The binder, a nanobody, covered a surface of a DUF1488 domain-containing protein where β-strands lay next to helices, presenting aromatic and aliphatic side chains among charged ones. All structures and binding changes described here were predicted by computer, not measured.

Target sequence: MLRIKPDHGTITFFLASGATRQMCQLATTFNTQKQAFSYLQRHRTEFERIARARLALGELEDGVVVLSML

Starting nanobody: QLQLQESGPGLVKPSETLSLTCTVSGGSVSSSGYLWGWIRQPPGKGLEWIGHIDYSRSTDYNPSLENRVTISVDTSKNQFSLKLSSVTAADTAVYYCARFKALSDGGFLLNYRGQGTLVTVSS

Co-folded model of the target and the binder:
């Protein structure tokens, strides 16, 4: 399920892409946004690479790049 | 507990300016490290980032909208606002005000958002 409102364990972030900002959502099994954010930050380079690859392939759900835990 | 509340007209005529205000409580629009801005979702369509403004009043806008968008802050009222000029039916959407947390690479995280308000562009 895609949401623009942060959900428990789901985190929404925006990937800088030149002058544009691409909305991304990472679905996690963590119980809090703080834990999910820490996980995203710990793996940020990998999630950025995956998100850019999916964007290049046009793999969007309602304008959002949807990511899963590594 | 931060709260964000959108306010403004729910109906706007074509060619006019859409104007929304977000009232912030439980936090300050002047806090460093945060961005204040707007996201929208047209009915049955994808989500779109509109833009944001930071504590120093530096703005960043979605290039597809930048020639029609102004985001500003009123620190005395603890509010920030959206003006979108020359609207058409394509601008009909649910509009959300939001606080983002800046990331070191120019990206940002959606931290909090309002309930959203539907704005319809119609004659």
């Amino acid at each position: 399920m895609l949401r623009i409102k942060p959900d428990h364990g789901t985190i929404t972030f925006f990937l800088a892409s030149g002058a544009t900002r691409q909305m991304c959502q990472l679905a996690t099994t963590f119980n809090t946004q703080k834990q999910a954010f820490s996980y995203l930050q710990r793996h940020r380079t990998e999630f950025e690479r995956i998100a850019r690859a999916r964007l290049a392939l046009g793999e969007l759900e309602d304008g959002v790049v949807v990511l899963s835990m590594l | 507990q931060l709260q964000l509340q959108e306010s403004g007209p729910g109906l706007v005529k074509p060619s006019e300016t859409l104007s929304l205000t977000c009232t912030v409580s439980g936090g300050s629009v002047s806090s460093s490290g945060y961005l204040w801005g707007w996201i929208r979702q047209p009915p049955g369509k994808g989500l779109e980032w509109i833009g944001h403004i930071d504590y120093s009043r530096s703005t960043d806008y979605n290039p597809s909208l930048e020639n029609r968008v102004t985001i500003s802050v009123d620190t005395s009222k603890n509010q920030f606002s959206l003006k979108l000029s020359s609207v058409t039916a394509a601008d009909t959407a649910v509009y959300y005000c939001a606080r983002f947390k800046a990331l070191s690479d120019g990206g940002f995280l959606l931290n909090y958002r309002g309930q959203g308000t539907l704005v319809t562009v119609s004659s």

Numbering ran sequentially along each chain, with no antibody scheme. At the start, the binder's CDR3 loop paired with a target strand, through backbone hydrogen bonds from F108 to target F14 and from L110 to target T12. Binder L103 and L109 leaned on the helical target residue F37, while W49 in the framework lay against target F14 and R21. Each mutant was built from, and compared with, the best design so far, called the working design.

In silico, D60E raised affinity for the target. This CDR2 residue kept its salt bridge with target R21 and now also packed against it, probably because glutamate reached one methylene further. Binder D105 also settled against target R44. The mutant became the working design.

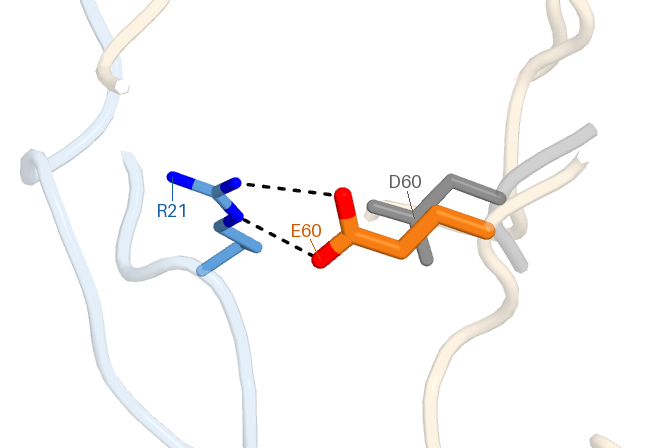
D60E beside target R21, with the old side chain in gray, the new one in orange and the target residue in blue. Each close-up shows one of several predicted models, with close polar atoms joined by dashes; the discussion ignores those that don't recur across predictions.

For F108I, in CDR3, the direction of predicted binding was downward. The phenyl ring had rested on target F14 and R21, and with isoleucine the binder could not be placed reliably. A branched aliphatic group was probably a poor substitute for a flat ring against aromatic and guanidinium groups.

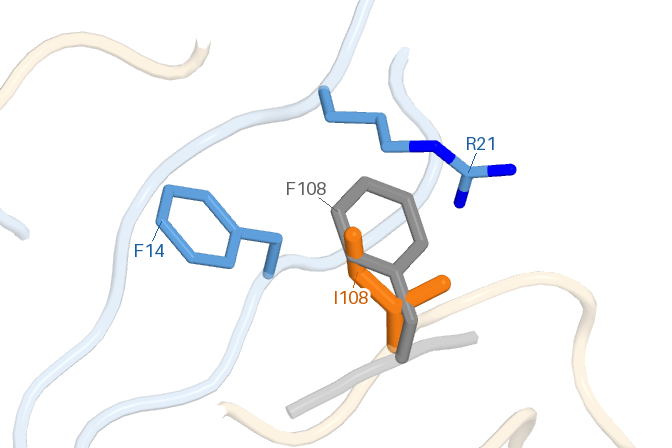
F108I with target F14 and R21.

The takeaway for F108N was that modelled binding deteriorated sharply. No dependable bound arrangement emerged. Asparagine, small and polar, presumably gave up the ring's hydrophobic surface as well as its shape, and F108 stayed.

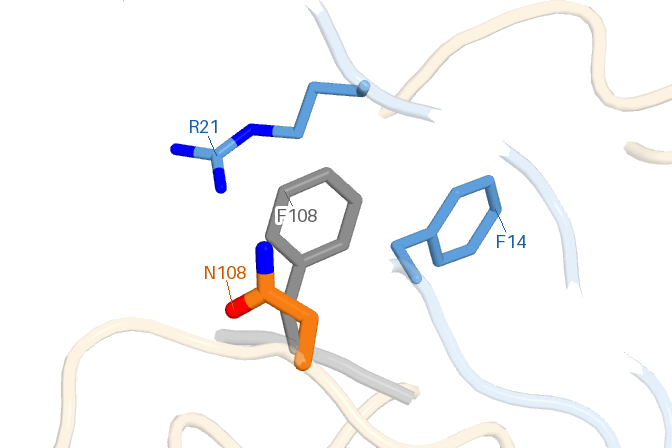
F108N with target F14 and R21.

Once L109F was introduced, the predicted interaction persisted essentially unaltered. The CDR3 leucine had touched target F13 and F37, and phenylalanine added I11. Binder N111 gained a hydrogen bond to target Q33, while binder I39 left target M23. These exchanges brought no clear benefit, so the mutation was not adopted.

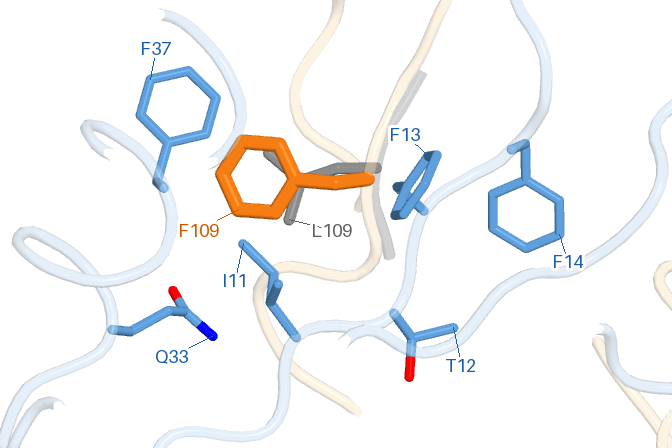
L109F among target residues including I11, F13, Q33 and F37.

In silico, G106D lowered affinity. The CDR3 glycine's backbone hydrogen bond to target R21 survived, and aspartate added a salt bridge with target R52, plus packing and a backbone hydrogen bond with target A16. However, its carboxylate sat near target E48, and the binder shifted, separating its L47 from target D62 and its L103 from target F37. Repulsion and rearrangement may have outweighed the gains in this loop, and the mutant was set aside.

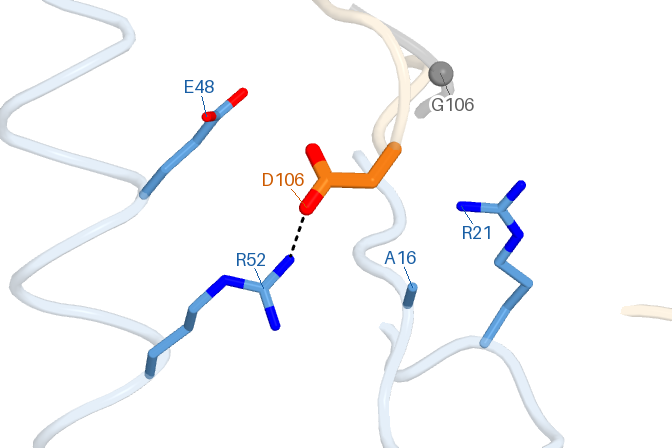
G106D with target A16, R21, E48 and R52.

For S32R+E60D+F108N, computed binding went steeply downward. Binder S32, in CDR1, had made no lasting target contact, whereas E60 had engaged target R21 and F108 both F14 and R21. The mutant had no trustworthy placement. F108N had caused a large drop alone and could have been sufficient here.

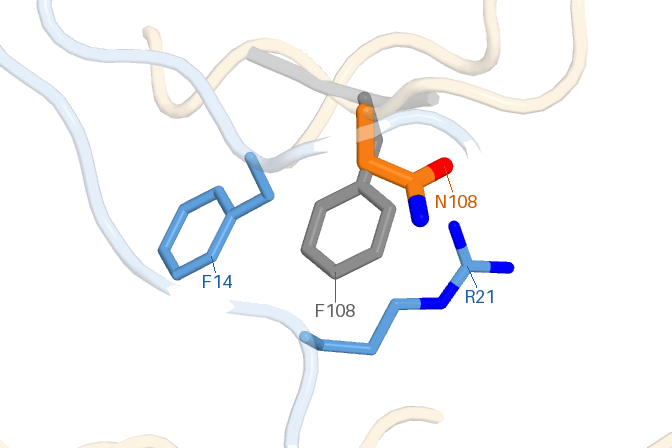
F108N with target F14 and R21, the mutant laid onto the working design's pose.

The takeaway for L35S+S58R+F108S was a large deterioration in predicted binding. Neither L35 in CDR1 nor S58 in CDR2 had consistently touched the target, and the new complex was too uncertain to interpret. Removal of the ring from target F14 and R21 was the likeliest cause, although the mutations were not separated.

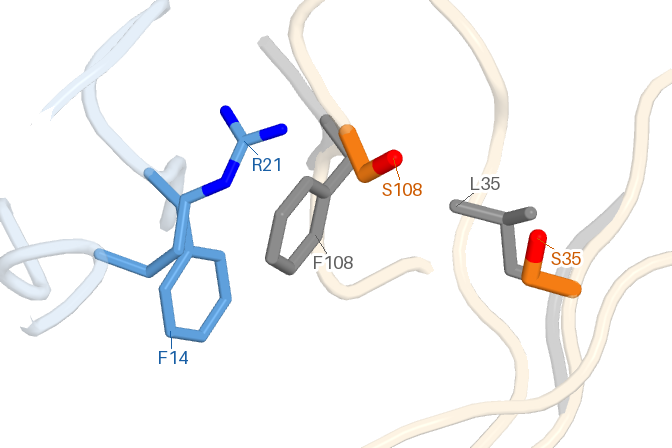
F108S and L35S with target F14 and R21, superimposed on the working design's pose.

Once F108K was introduced, the modelled interaction weakened greatly. Again no reliable complex formed. A flexible, positive side chain seemed ill suited to replace a ring lying between target F14 and the likewise positive R21. The working design still carried only D60E.

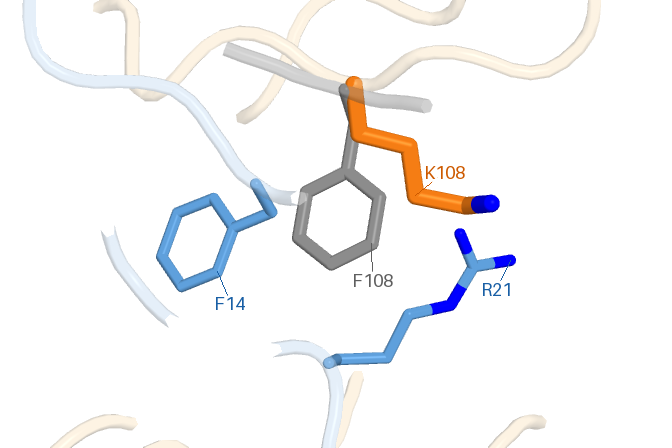
F108K with target F14 and R21, overlaid on the working design's pose.

In silico, G106D+G107A+L109F raised affinity substantially. Binder G107 had only grazed the target, but alanine set its methyl group on target L15. D106 again bonded to the backbone of target A16 and paired with R52, still near E48. The binder shifted, and F109 reached target L40 and Q41 in addition to F13 and F37, while binder L103 moved from F37 to L40 and Q41.

G106D alone had been unfavorable and L109F alone neutral, which suggested that alanine either supplied the gain or let the others fit productively. All three joined D60E in the working design.

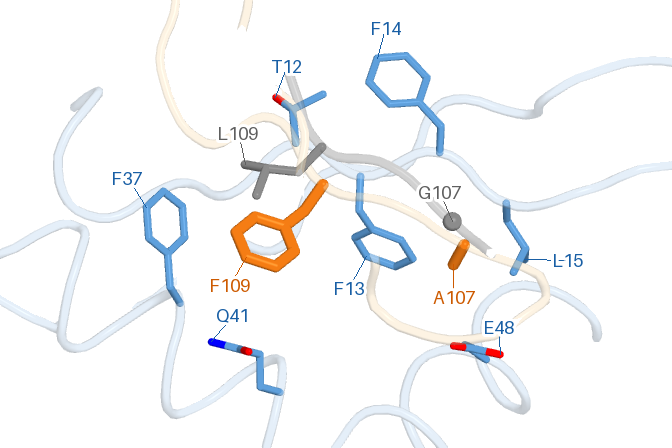
L109F and G107A with target residues including F13, L15, F37 and Q41.

For the reversion A107G, predicted binding moved sharply downward. Glycine lost the contact with target L15 and merely brushed F14 and R21. Binder D106 and L103 lost backbone hydrogen bonds to target A16 and R44 respectively, and F109 left target L40. This isolated the importance of alanine in this loop, where it may have restricted the backbone and so positioned its neighbors. A107 was retained.

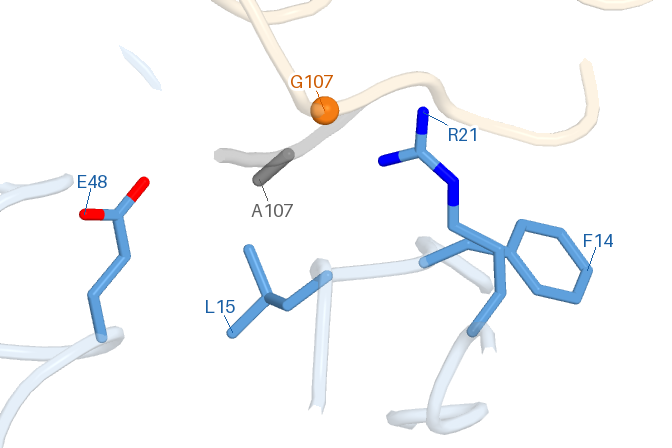
A107G with target F14, L15, R21 and E48.

The takeaway for F108I, now in the revised loop, was that expected binding deteriorated. Isoleucine kept the backbone hydrogen bond to target F14 and still touched F14 and R21. Yet the binder shifted and, despite some new contacts, A107 came off target L15 and F109 off target F13. The ring's shape apparently helped seat the surrounding loop.

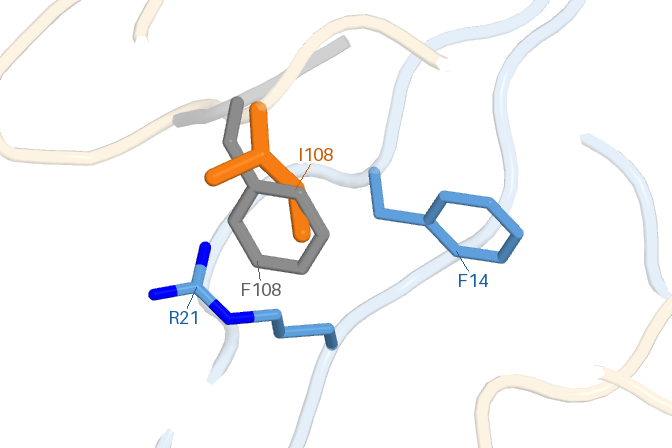
F108I beside target F14 and R21.

Once F108Y was introduced, the computed interaction weakened severely. Tyrosine preserved the backbone bond and packing with target F14 but lay against A16 instead of R21. In the shifted complex, binder P63 left target A19 and T20, and L103 stopped packing against target R44. The site seemed unable to accommodate the added hydroxyl, so aromatic character alone was not enough.

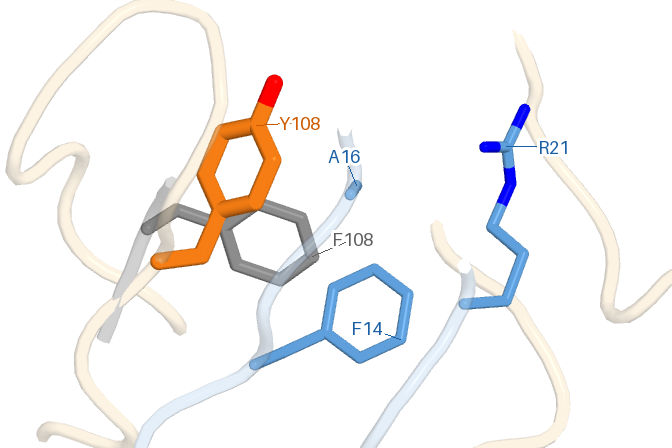
F108Y with target F14, A16 and R21.

In silico, L103V lowered affinity by a wide margin. This CDR3 leucine had spanned target L40, Q41 and R44, whereas valine reached only R44. Binder F109 also lost L40 and Q41, suggesting that the longer leucine helped hold both side chains against the helix. L103 stayed.

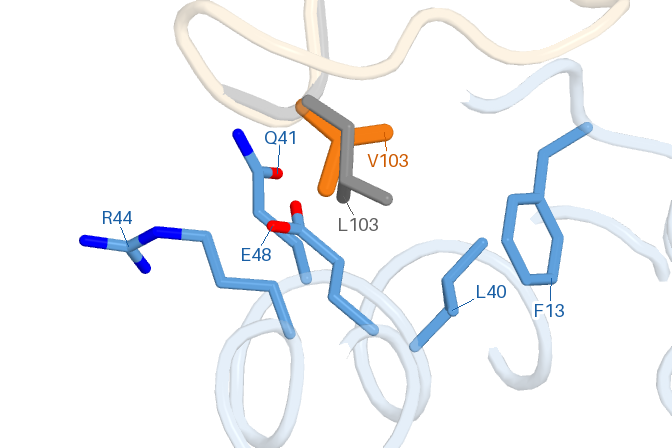
L103V with target residues including L40, Q41 and R44.

For S104R+L110Y+N111L, all in CDR3, the direction of modelled binding was strongly downward. S104 had hydrogen bonded to target E48, L110 had paired with and packed against target T12, and N111 had skimmed target Q33 and F37. With no credible placement for the mutant, the contacts could not show which mutation was responsible.

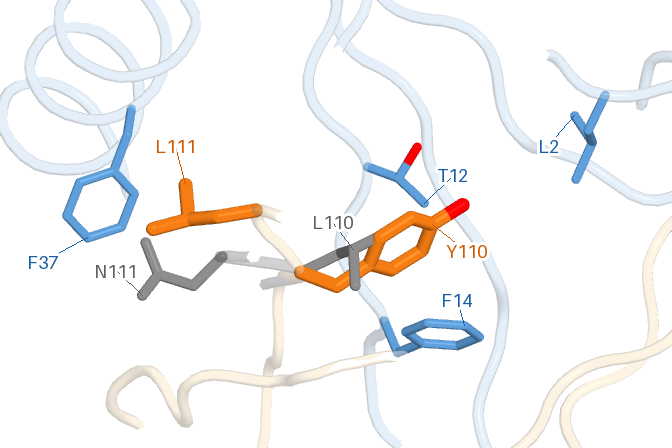
L110Y and N111L with target L2, T12, F14 and F37.

The takeaway for E60A was that predicted binding held roughly steady. Alanine gave up the salt bridge and scarcely reached target R21, so that bridge appeared dispensable with the revised CDR3, despite the earlier gain from D60E. Binder A107 also lost its contact with target L15, a hint that its value went beyond that packing. The working design kept E60.

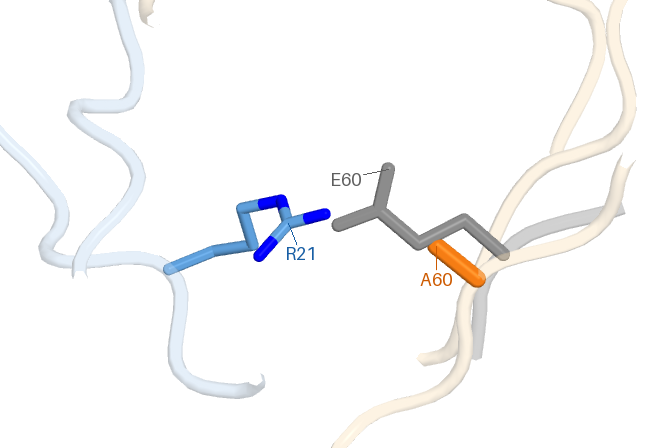
E60A beside target R21.

Once K101Q+S104Y+A107Y was introduced into CDR3, the predicted interaction weakened greatly. Position 101 lost its marginal contact with target Q41. Y104 exchanged serine's hydrogen bond to target E48 for bonding and packing with R44, and Y107 spread beyond target L15 to F13 and R44. The binder shifted, parting L103 from target R44 and D106 from target R52. The bulky tyrosines may have crowded the loop, but none of these mutations was tested alone.

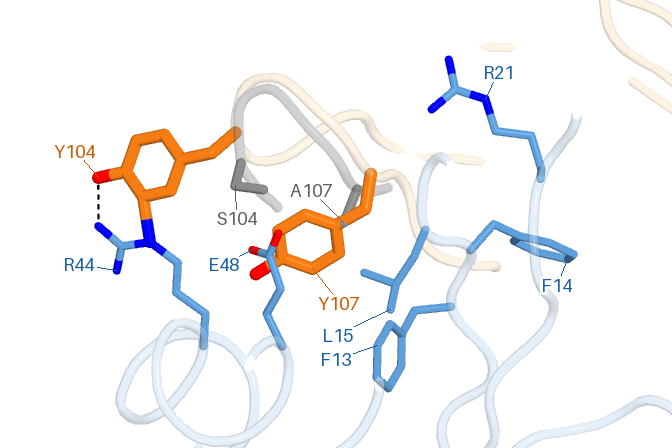
A107Y and S104Y with target residues including F13, L15, R44 and E48.

In silico, F100M+D106G+F109Y lowered affinity steeply. Within CDR3, M100 still touched target F14, as phenylalanine had. G106 kept the backbone bond to target R21 but lost A16 and the R52 salt bridge, while Y109 held target F13 and F37 but no longer L40 or Q41. Either loss could have mattered, and a cost from methionine could not be excluded.

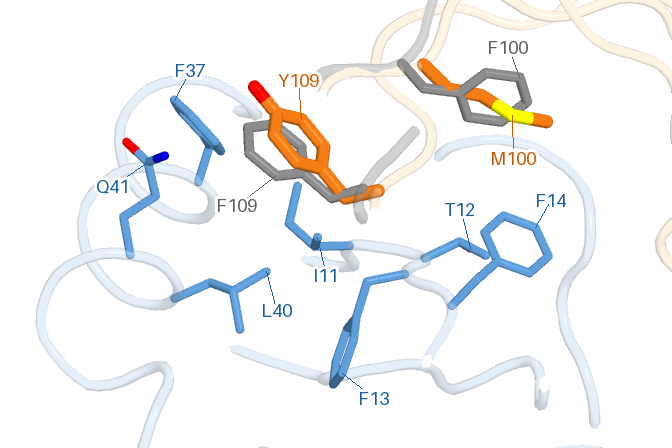
F109Y and F100M with target residues including F13, F14, F37, L40 and Q41.

The best design overall was D60E+G106D+G107A+L109F, predicted to bind far better than the starting nanobody, with a confidently modelled interface.

Final sequence: QLQLQESGPGLVKPSETLSLTCTVSGGSVSSSGYLWGWIRQPPGKGLEWIGHIDYSRSTEYNPSLENRVTISVDTSKNQFSLKLSSVTAADTAVYYCARFKALSDDAFFLNYRGQGTLVTVSS

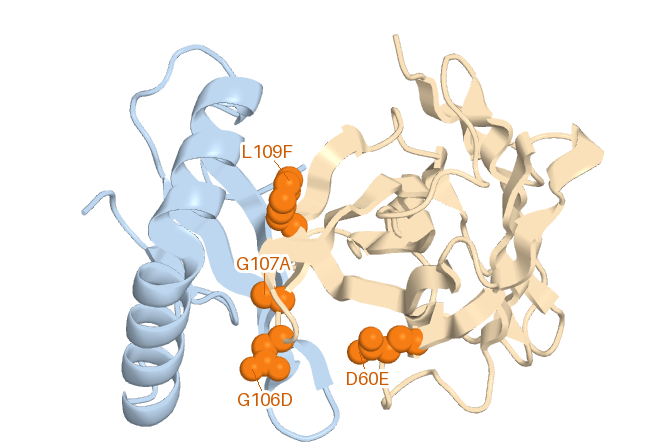
The whole final complex, with the target in pale blue, the binder in pale orange and the side chains that differ from the start as orange spheres.

The predictions favored a binder whose CDR3 paired with the target strand at T12 and F14, through the backbone of L110 and F108, and laid hydrophobic side chains on the neighboring helix. Binder position 108 called for phenylalanine against target F14 and R21. Position 107 favored alanine over glycine, and position 103 needed the reach of leucine toward target L40, Q41 and R44. D106, facing target R52, and F109, spanning target F13 and the helix, belonged to the best combination, although neither helped alone. Glutamate at binder position 60 beat aspartate with the original loop but appeared optional with the revised one.

The predictions argued against branched, polar or charged replacements at 108, tyrosine included, as well as glycine at 107 alongside D106 and F109, and valine at 103. Bulky residues at 104, 107 and 110 also fared poorly, though they were tried only in combinations. Overall, modelled binding seemed to depend more on how the whole loop was seated than on any added contact.